# Reshaping a nanobody against a peptidylprolyl isomerase

A tryptophan lies at the bottom of an aromatic pocket in the target, a eukaryotic peptidylprolyl isomerase. All structures and binding outcomes here come from computer models of the complex, not from measurements.

Target sequence: MGVAREVVQPGDGQNYPQPGDTITIHYDGYLYDESQFDSSRQRDAPFKAPIGVGKLIKGWDEAVPQMSVGEKAILTVTGDYGYGASGFPELIPPHATLVFDVELIAIN

Starting nanobody: QLQLVESGGGLVQAGGSLRLSCTASGSTWVMGWFRQGPGKEREFVAYITSLNGRTYYADSVKGRFTISRDNAKNTLYLQMNSLKSEDTAVYYCAAGEGVAPTYDVWGKGTRVTVSS

A model of the two together, with the target as the first chain:
């Protein structure tokens, strides 16, 4: 199961990230109980990183390449595709399911 | 690329205090301190989140160490009080860039020596 993507707003349907591309993306990250643990919007800084190369959690590396530019989606990420057994003590429990509200802004 | 630069290490007597600093060159969702004592594996010390300043401490330092950050200066601090010889270590600043699976950026470390 790993990661499920629910499209909230379709993107351009044309520009999809390839492995190694640099994505520019906004996100809000939640535990399954809806408590928020992170937000690029709160930092007022879009997140930039290479996609599909193992730098990000597995759920993102698999789901974000399916998004086109402009898309907003909800990603539900199981623990093994997220922060795994380690988690972050008292913030992200071991094996926690995570929910991300994401918006793909740009590629490269 | 995100860079982390630690400072503030030094020699201090047992029972004393020291404050470490770490300046980040970019945005992070979590920052933390780790340490490696002589002949030991690297161990977690404390973390703080950017969203709401949530903190967590290893049991060995709880009540003696305080982690904090100055968001305006993008600087992480570790206030170390009631230092013990077992706190002798190289202290590393670490950070997570967004949705990385773990701390993906590390500083070079700053040495703390606690003399008896």
């Amino acid at each position: 199961m790993g990661v499920a993507r629910e499209v909230v707003q379709p993107g351009d349907g044309q520009n999809y990230p390839q492995p190694g591309d640099t994505i520019t993306i906004h996100y809000d990250g939640y535990l399954y109980d809806e408590s928020q643990f992170d937000s690029s919007r709160q930092r007022d800084a879009p997140f930039k990183a290479p996609i599909g190369v193992g730098k990000l959690i597995k759920g993102w590396d698999e789901a974000v390449p399916q998004m086109s530019v402009g898309e907003k989606a909800i990603l539900t990420v199981t623990g093994d595709y997220g922060y795994g057994a380690s988690g972050f003590p008292e913030l992200i429990p071991p094996h926690a399911t995570l929910v991300f509200d994401v918006e793909l802004i740009a590629i490269n | 690329q995100l860079q982390l630069v630690e400072s503030g290490g030094g020699l201090v007597q047992a029972g004393g205090s020291l404050r470490l600093s770490c300046t980040a060159s970019g945005s992070t969702w979590v920052m933390g301190w780790f340490r490696q004592g002589p002949g030991k594996e690297r161990e977690f010390v404390a973390y703080i989140t950017s969203l709401n300043g949530r903190t967590y401490y290893a049991d060995s330092v709880k009540g003696r160490f305080t982690i904090s950050r100055d968001n305006a200066k993008n600087t992480l601090y570790l206030q170390m009080n009631s230092l013990k010889s077992e706190d002798t270590a190289v202290y590393y600043c670490a950070a997570g860039e967004g949705v990385a699976p773990t701390y993906d950026v590390w500083g070079k470390g700053t040495r703390v020596t606690v003399s008896s």

Numbering is sequential along each chain, without an antibody scheme. Initially, the binder's third loop, CDR3, reaches that tryptophan, target W60, while binder W29, Y47 and Y56 meet the target's F88–I92 loop. Each variant is compared with the baseline, the best design so far.

## 1. V99A

With V99A in place, predicted binding is weaker than for the baseline. This CDR3 valine rests against target Y27, F47, I57, W60 and F100. Alanine retains only I57 and W60, probably leaving the pocket underfilled, so valine stays.

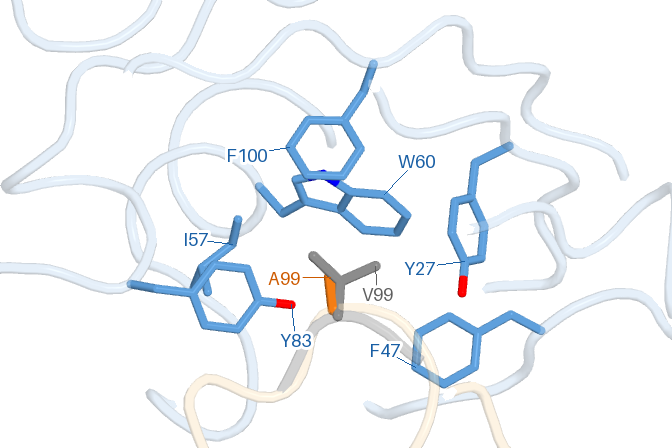
V99A, with the old side chain gray, the new one orange, and target residues including I57 and W60 blue. Here and below, any dashes link polar atoms that lie close in one sampled model; the text goes by what most predictions agree on, which may be fewer bonds.

## 2. G98P

The substitution G98P impairs modelled binding and is dropped. Proline presses against target Y27 and F47, which glycine only grazes, but binder V99 loses target F100 and binder S27 loses its hydrogen bond to target R43. The rigid ring may unseat its neighbours.

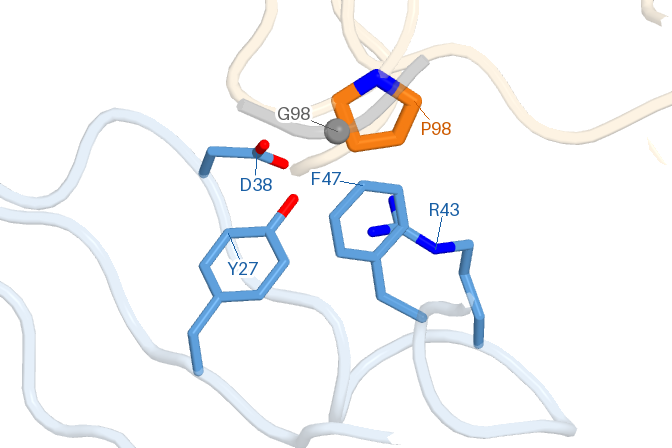
G98P beside target Y27, R43 and F47.

## 3. G96H

Upon G96H, the complex is predicted to form more readily, giving a new baseline. Glycine has no steady partner here, whereas histidine brushes target Y83 and F88, and binder W29 gains a hydrogen bond to the backbone of target F37. Histidine may fill a gap beside these aromatic rings, although contacts with target F100 and K55 disappear elsewhere.

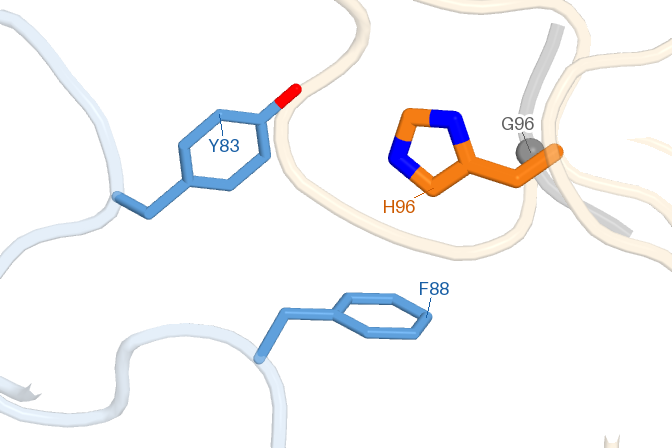
G96H near target Y83 and F88.

## 4. S27M

With S27M in CDR1, computed binding is about the same, and serine stays. A hydrogen bond to target R43 gives way to a glancing contact, so that bond seems dispensable in this baseline.

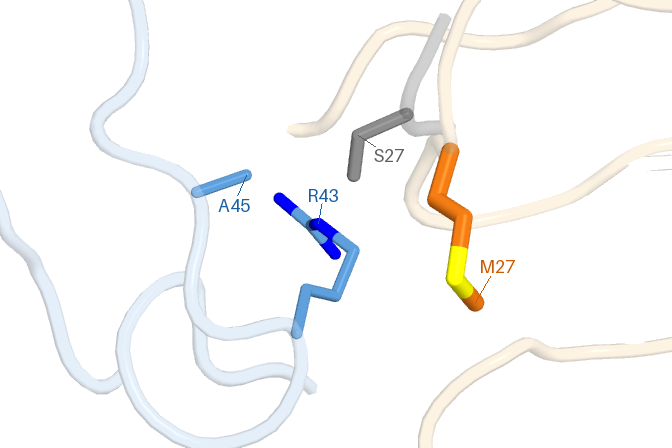
S27M near target R43 and A45.

## 5. V30Y, Y47A, A100M and Y103K

Combining V30Y, Y47A, A100M and Y103K greatly impairs predicted binding, and none is kept. The binder adopts a different pose, with M100 against target F37, D38 and L91, and K103 against target K55 and L56. Binder Y30 still meets target F88, but A47 loses the tyrosine's hold on that loop. No single substitution can be blamed.

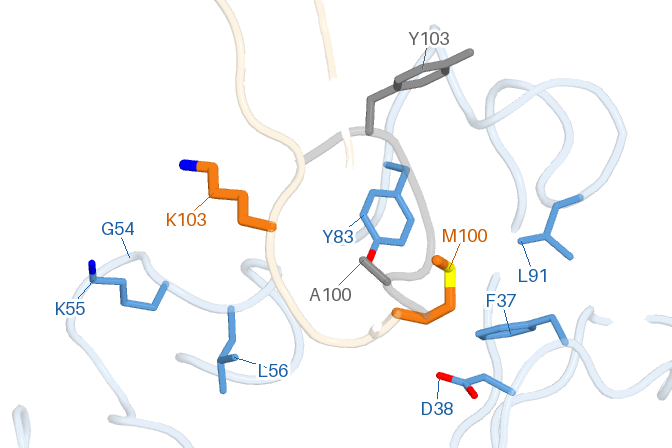
A100M and Y103K near target F37, D38 and K55, with the old binder overlaid on the new pose.

## 6. Y103D

Upon Y103D, the modelled complex forms less readily, so tyrosine stays. Its ring, late in CDR3, lies against target F88, whereas aspartate merely skims target K55. A nearby opposite charge apparently cannot replace the aromatic contact.

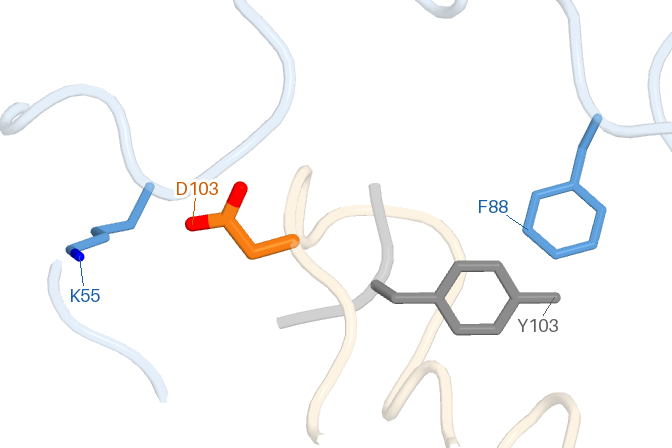
Y103D with target K55 and F88.

## 7. P101Y

With P101Y in place, predicted binding roughly matches the baseline, which stands. Both residues lean on target L56, and the larger ring finds no additional partner.

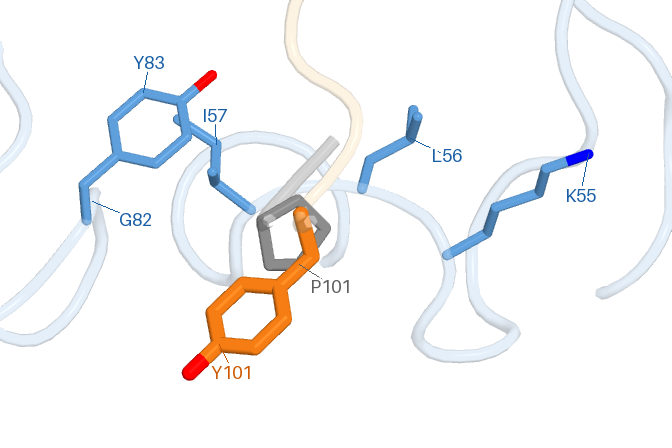
P101Y beside target K55, L56 and I57.

## 8. Y103R

The substitution Y103R impairs computed binding and is discarded. Arginine gives up target F88 and finds no steady contact. Since both charges fare worse here, losing the aromatic ring is the likelier cause.

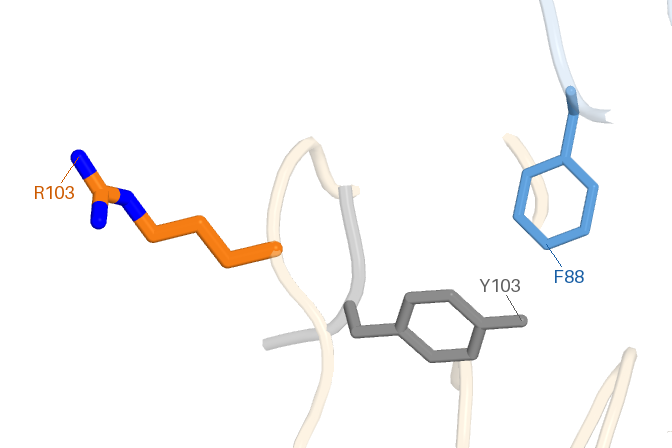
Y103R near target F88.

## 9. V99T

Upon V99T, the complex is expected to form less readily, and valine remains. Threonine keeps the backbone hydrogen bond with target I57 and exchanges target F47 for F100. It is about the size of valine, so the cost may come from burying a hydroxyl among nonpolar side chains.

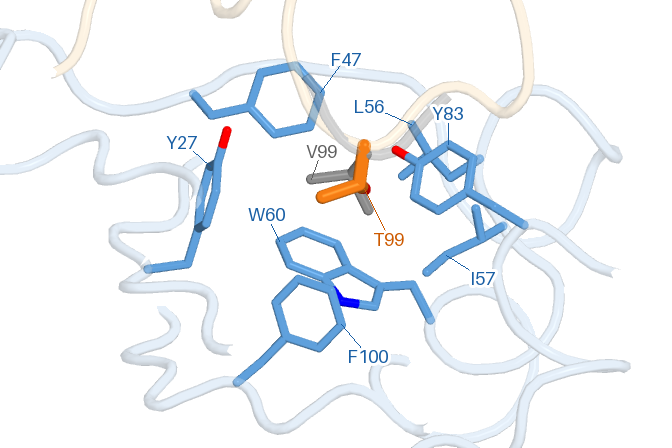
V99T among target F47, I57, W60 and F100.

## 10. Y47V

With Y47V, predicted binding is far weaker, and the baseline holds. This framework tyrosine lies against target F88 and L91 and hydrogen bonds to the backbone of target P89. Valine does neither, probably because it is too short to reach the loop.

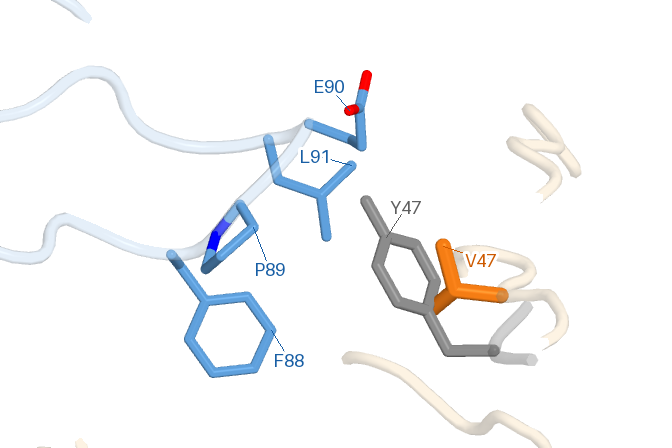
Y47V facing target F88, P89 and L91.

## 11. T28W

The CDR1 substitution T28W enhances modelled binding and enters the baseline. Threonine's backbone hydrogen bond to target R43 becomes a light touch from tryptophan. The contacts do not explain the gain.

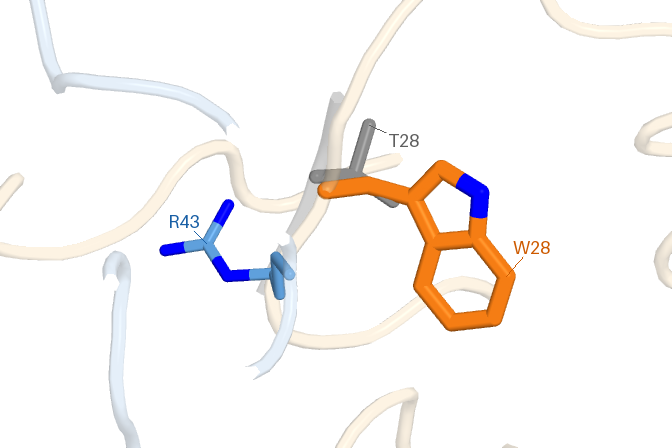
T28W beside target R43.

## 12. W28A, G98P, V99A and P101R

Upon W28A, G98P, V99A and P101R together, the complex is predicted to form more readily, and all four carry forward. Binder P98 now nestles against target Y27, F37 and F100, and its backbone hydrogen bonds to target Y83. Binder A99 keeps target F47, W60 and the backbone bond with I57. Binder R101 adds a backbone bond with target K55, while A28, like tryptophan, only grazes target R43.

G98P and V99A each hurt alone in the starting design. Plausibly, the smaller alanine leaves room for proline to share the pocket, though this variant isolates no individual contribution.

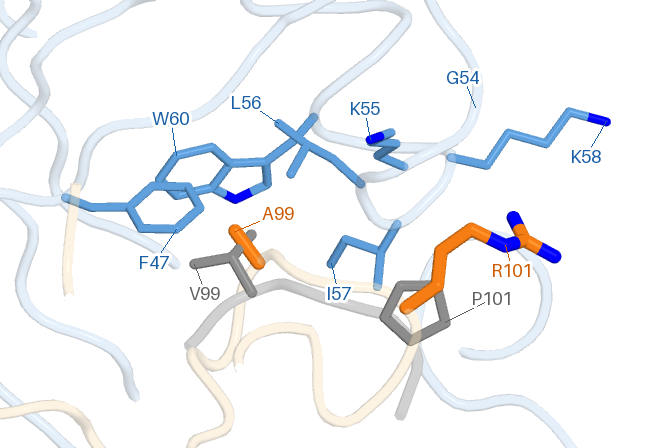
V99A and P101R with target F47, K55, L56 and W60.

## 13. S27G

With S27G in place, computed binding is far weaker, so serine stays. The backbone still bonds to target R43, but the side-chain hydrogen bond is gone. Given the earlier tolerance of methionine, that bond may matter more in this baseline, or glycine may loosen CDR1.

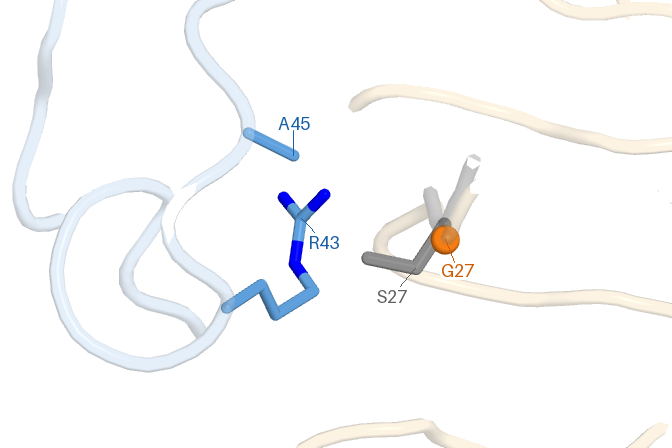
S27G near target R43 and A45.

## 14. E97D

The CDR3 substitution E97D has no net effect on predicted binding and is not adopted. Either acid forms a salt bridge with target R43, hydrogen bonds to target Y27 and touches target F47. Shortening the side chain does not remove the nearby like charge of target D38.

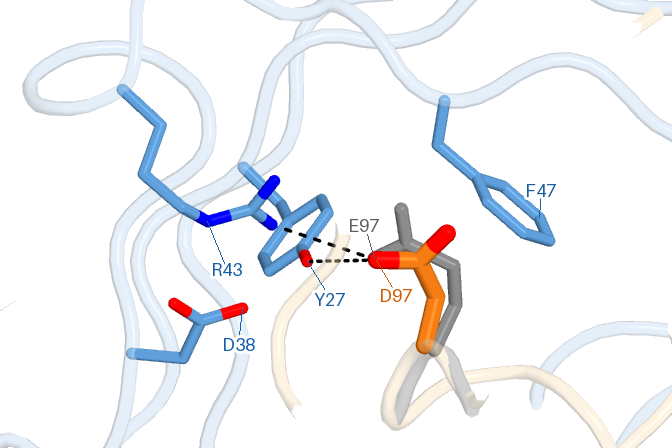
E97D among target Y27, D38, R43 and F47.

## 15. A28T, H96R, P98G and A99V

Upon A28T, H96R, P98G and A99V, the modelled complex forms less readily, and the set is dropped. Binder R96 keeps a hydrogen bond to target Y83 but lacks histidine's close fit against Y83 and F88. Binder G98 makes only faint contacts, and V99 leaves target W60 and I57 for partners including F37 and D38. Position 28 changes little. Several losses could contribute.

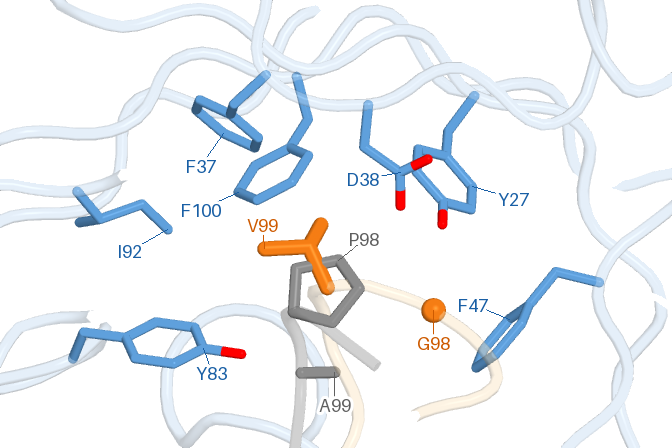
A99V and P98G near target Y27, F37 and Y83, with the old binder overlaid on the new pose.

## 16. A28Y, Y47F, T49L and L51W

With A28Y, Y47F, T49L and L51W, predicted binding is far weaker, and none is retained. Binder F47 still meets target F88 and L91 but has no hydroxyl for the backbone of P89. Binder Y28 and L49 keep their predecessors' partners, W51 spreads onto target Q36 and F37, and binder R54 loses target E90 and L91. A looser hold on that loop may outweigh the added contacts.

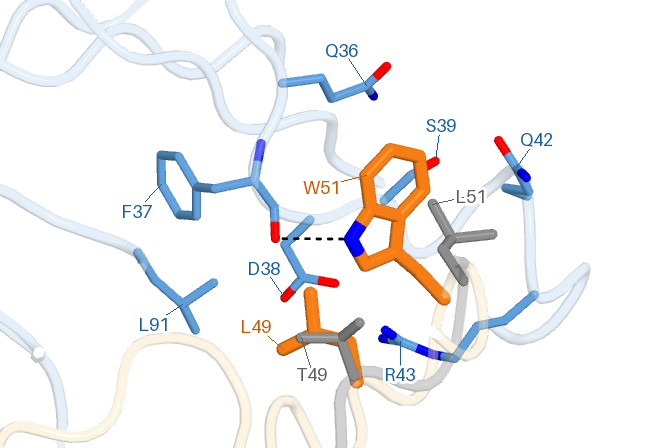
L51W and T49L beside target Q36, F37, Q42 and L91.

## 17. P98G

The substitution P98G impairs computed binding, so proline remains. Glycine gives up the snug fit against target Y27, F37 and F100 and the backbone bond to target Y83. This supports the idea that proline fills the pocket when alanine follows it.

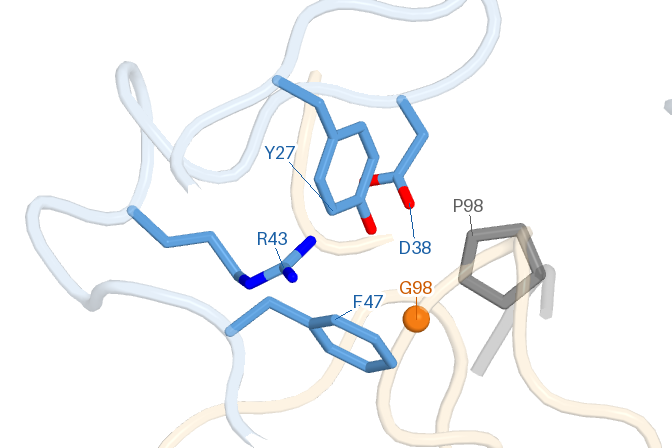
P98G near target Y27, D38 and F47, with the old binder overlaid on the new pose.

## 18. W29N

Upon W29N, the complex is predicted to form far less readily, and tryptophan stays. Its broad ring spans target F37, D38, F88, L91 and I92, whereas asparagine engages only D38. A new hydrogen bond there seems poor compensation for so much nonpolar surface.

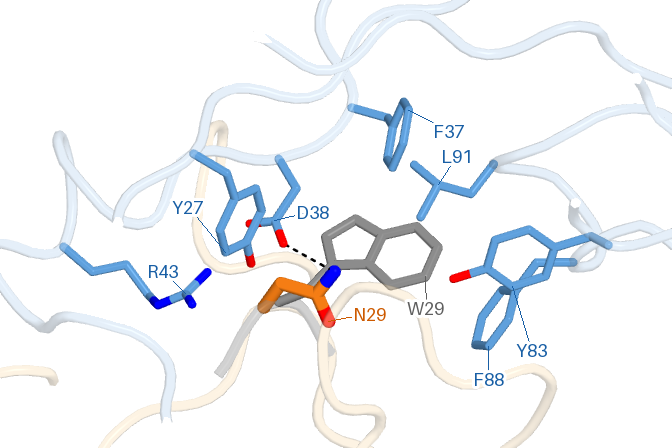
W29N among target F37, D38, F88 and L91.

## 19. S27I

With S27I in place, modelled binding is far weaker, and serine is kept. Isoleucine rests against target R43 and preserves the backbone bond, but like glycine it lacks a hydroxyl. Together, these variants suggest that serine's side-chain hydrogen bond matters in this baseline.

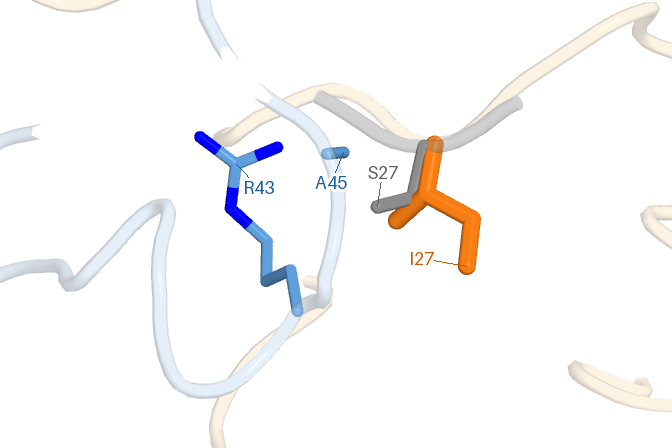
S27I near target R43 and A45.

## What this target wants from a binder

The best design is variant 12, which differs from the start by T28A, G96H, G98P, V99A and P101R. It is predicted to bind far better than the start, with a confidently modelled interface.

Final sequence: QLQLVESGGGLVQAGGSLRLSCTASGSAWVMGWFRQGPGKEREFVAYITSLNGRTYYADSVKGRFTISRDNAKNTLYLQMNSLKSEDTAVYYCAAHEPAARTYDVWGKGTRVTVSS

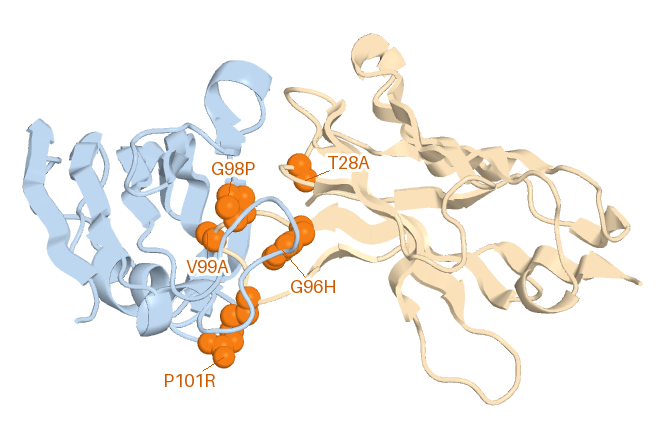
The final complex, with the target pale blue, the binder pale orange and side chains that differ from the start as orange spheres.

In the pocket, the predictions favor a compact nonpolar pair, binder P98 and A99, with backbone hydrogen bonds to target Y83 and I57. Around target F88, they favor rings: binder W29, H96, Y103 and Y47, which also bonds to the target backbone. Toward target R43, they favor serine at binder position 27 and accept either acid at 97. Binder positions 28 and 101 appear more permissive.

The predictions argue against shrinking binder W29 or Y47, putting a charge at 103, burying a hydroxyl at 99, or replacing S27 in the final design. Positions 98 and 99 are best judged together, since substitutions disfavored singly can belong to a favored combination.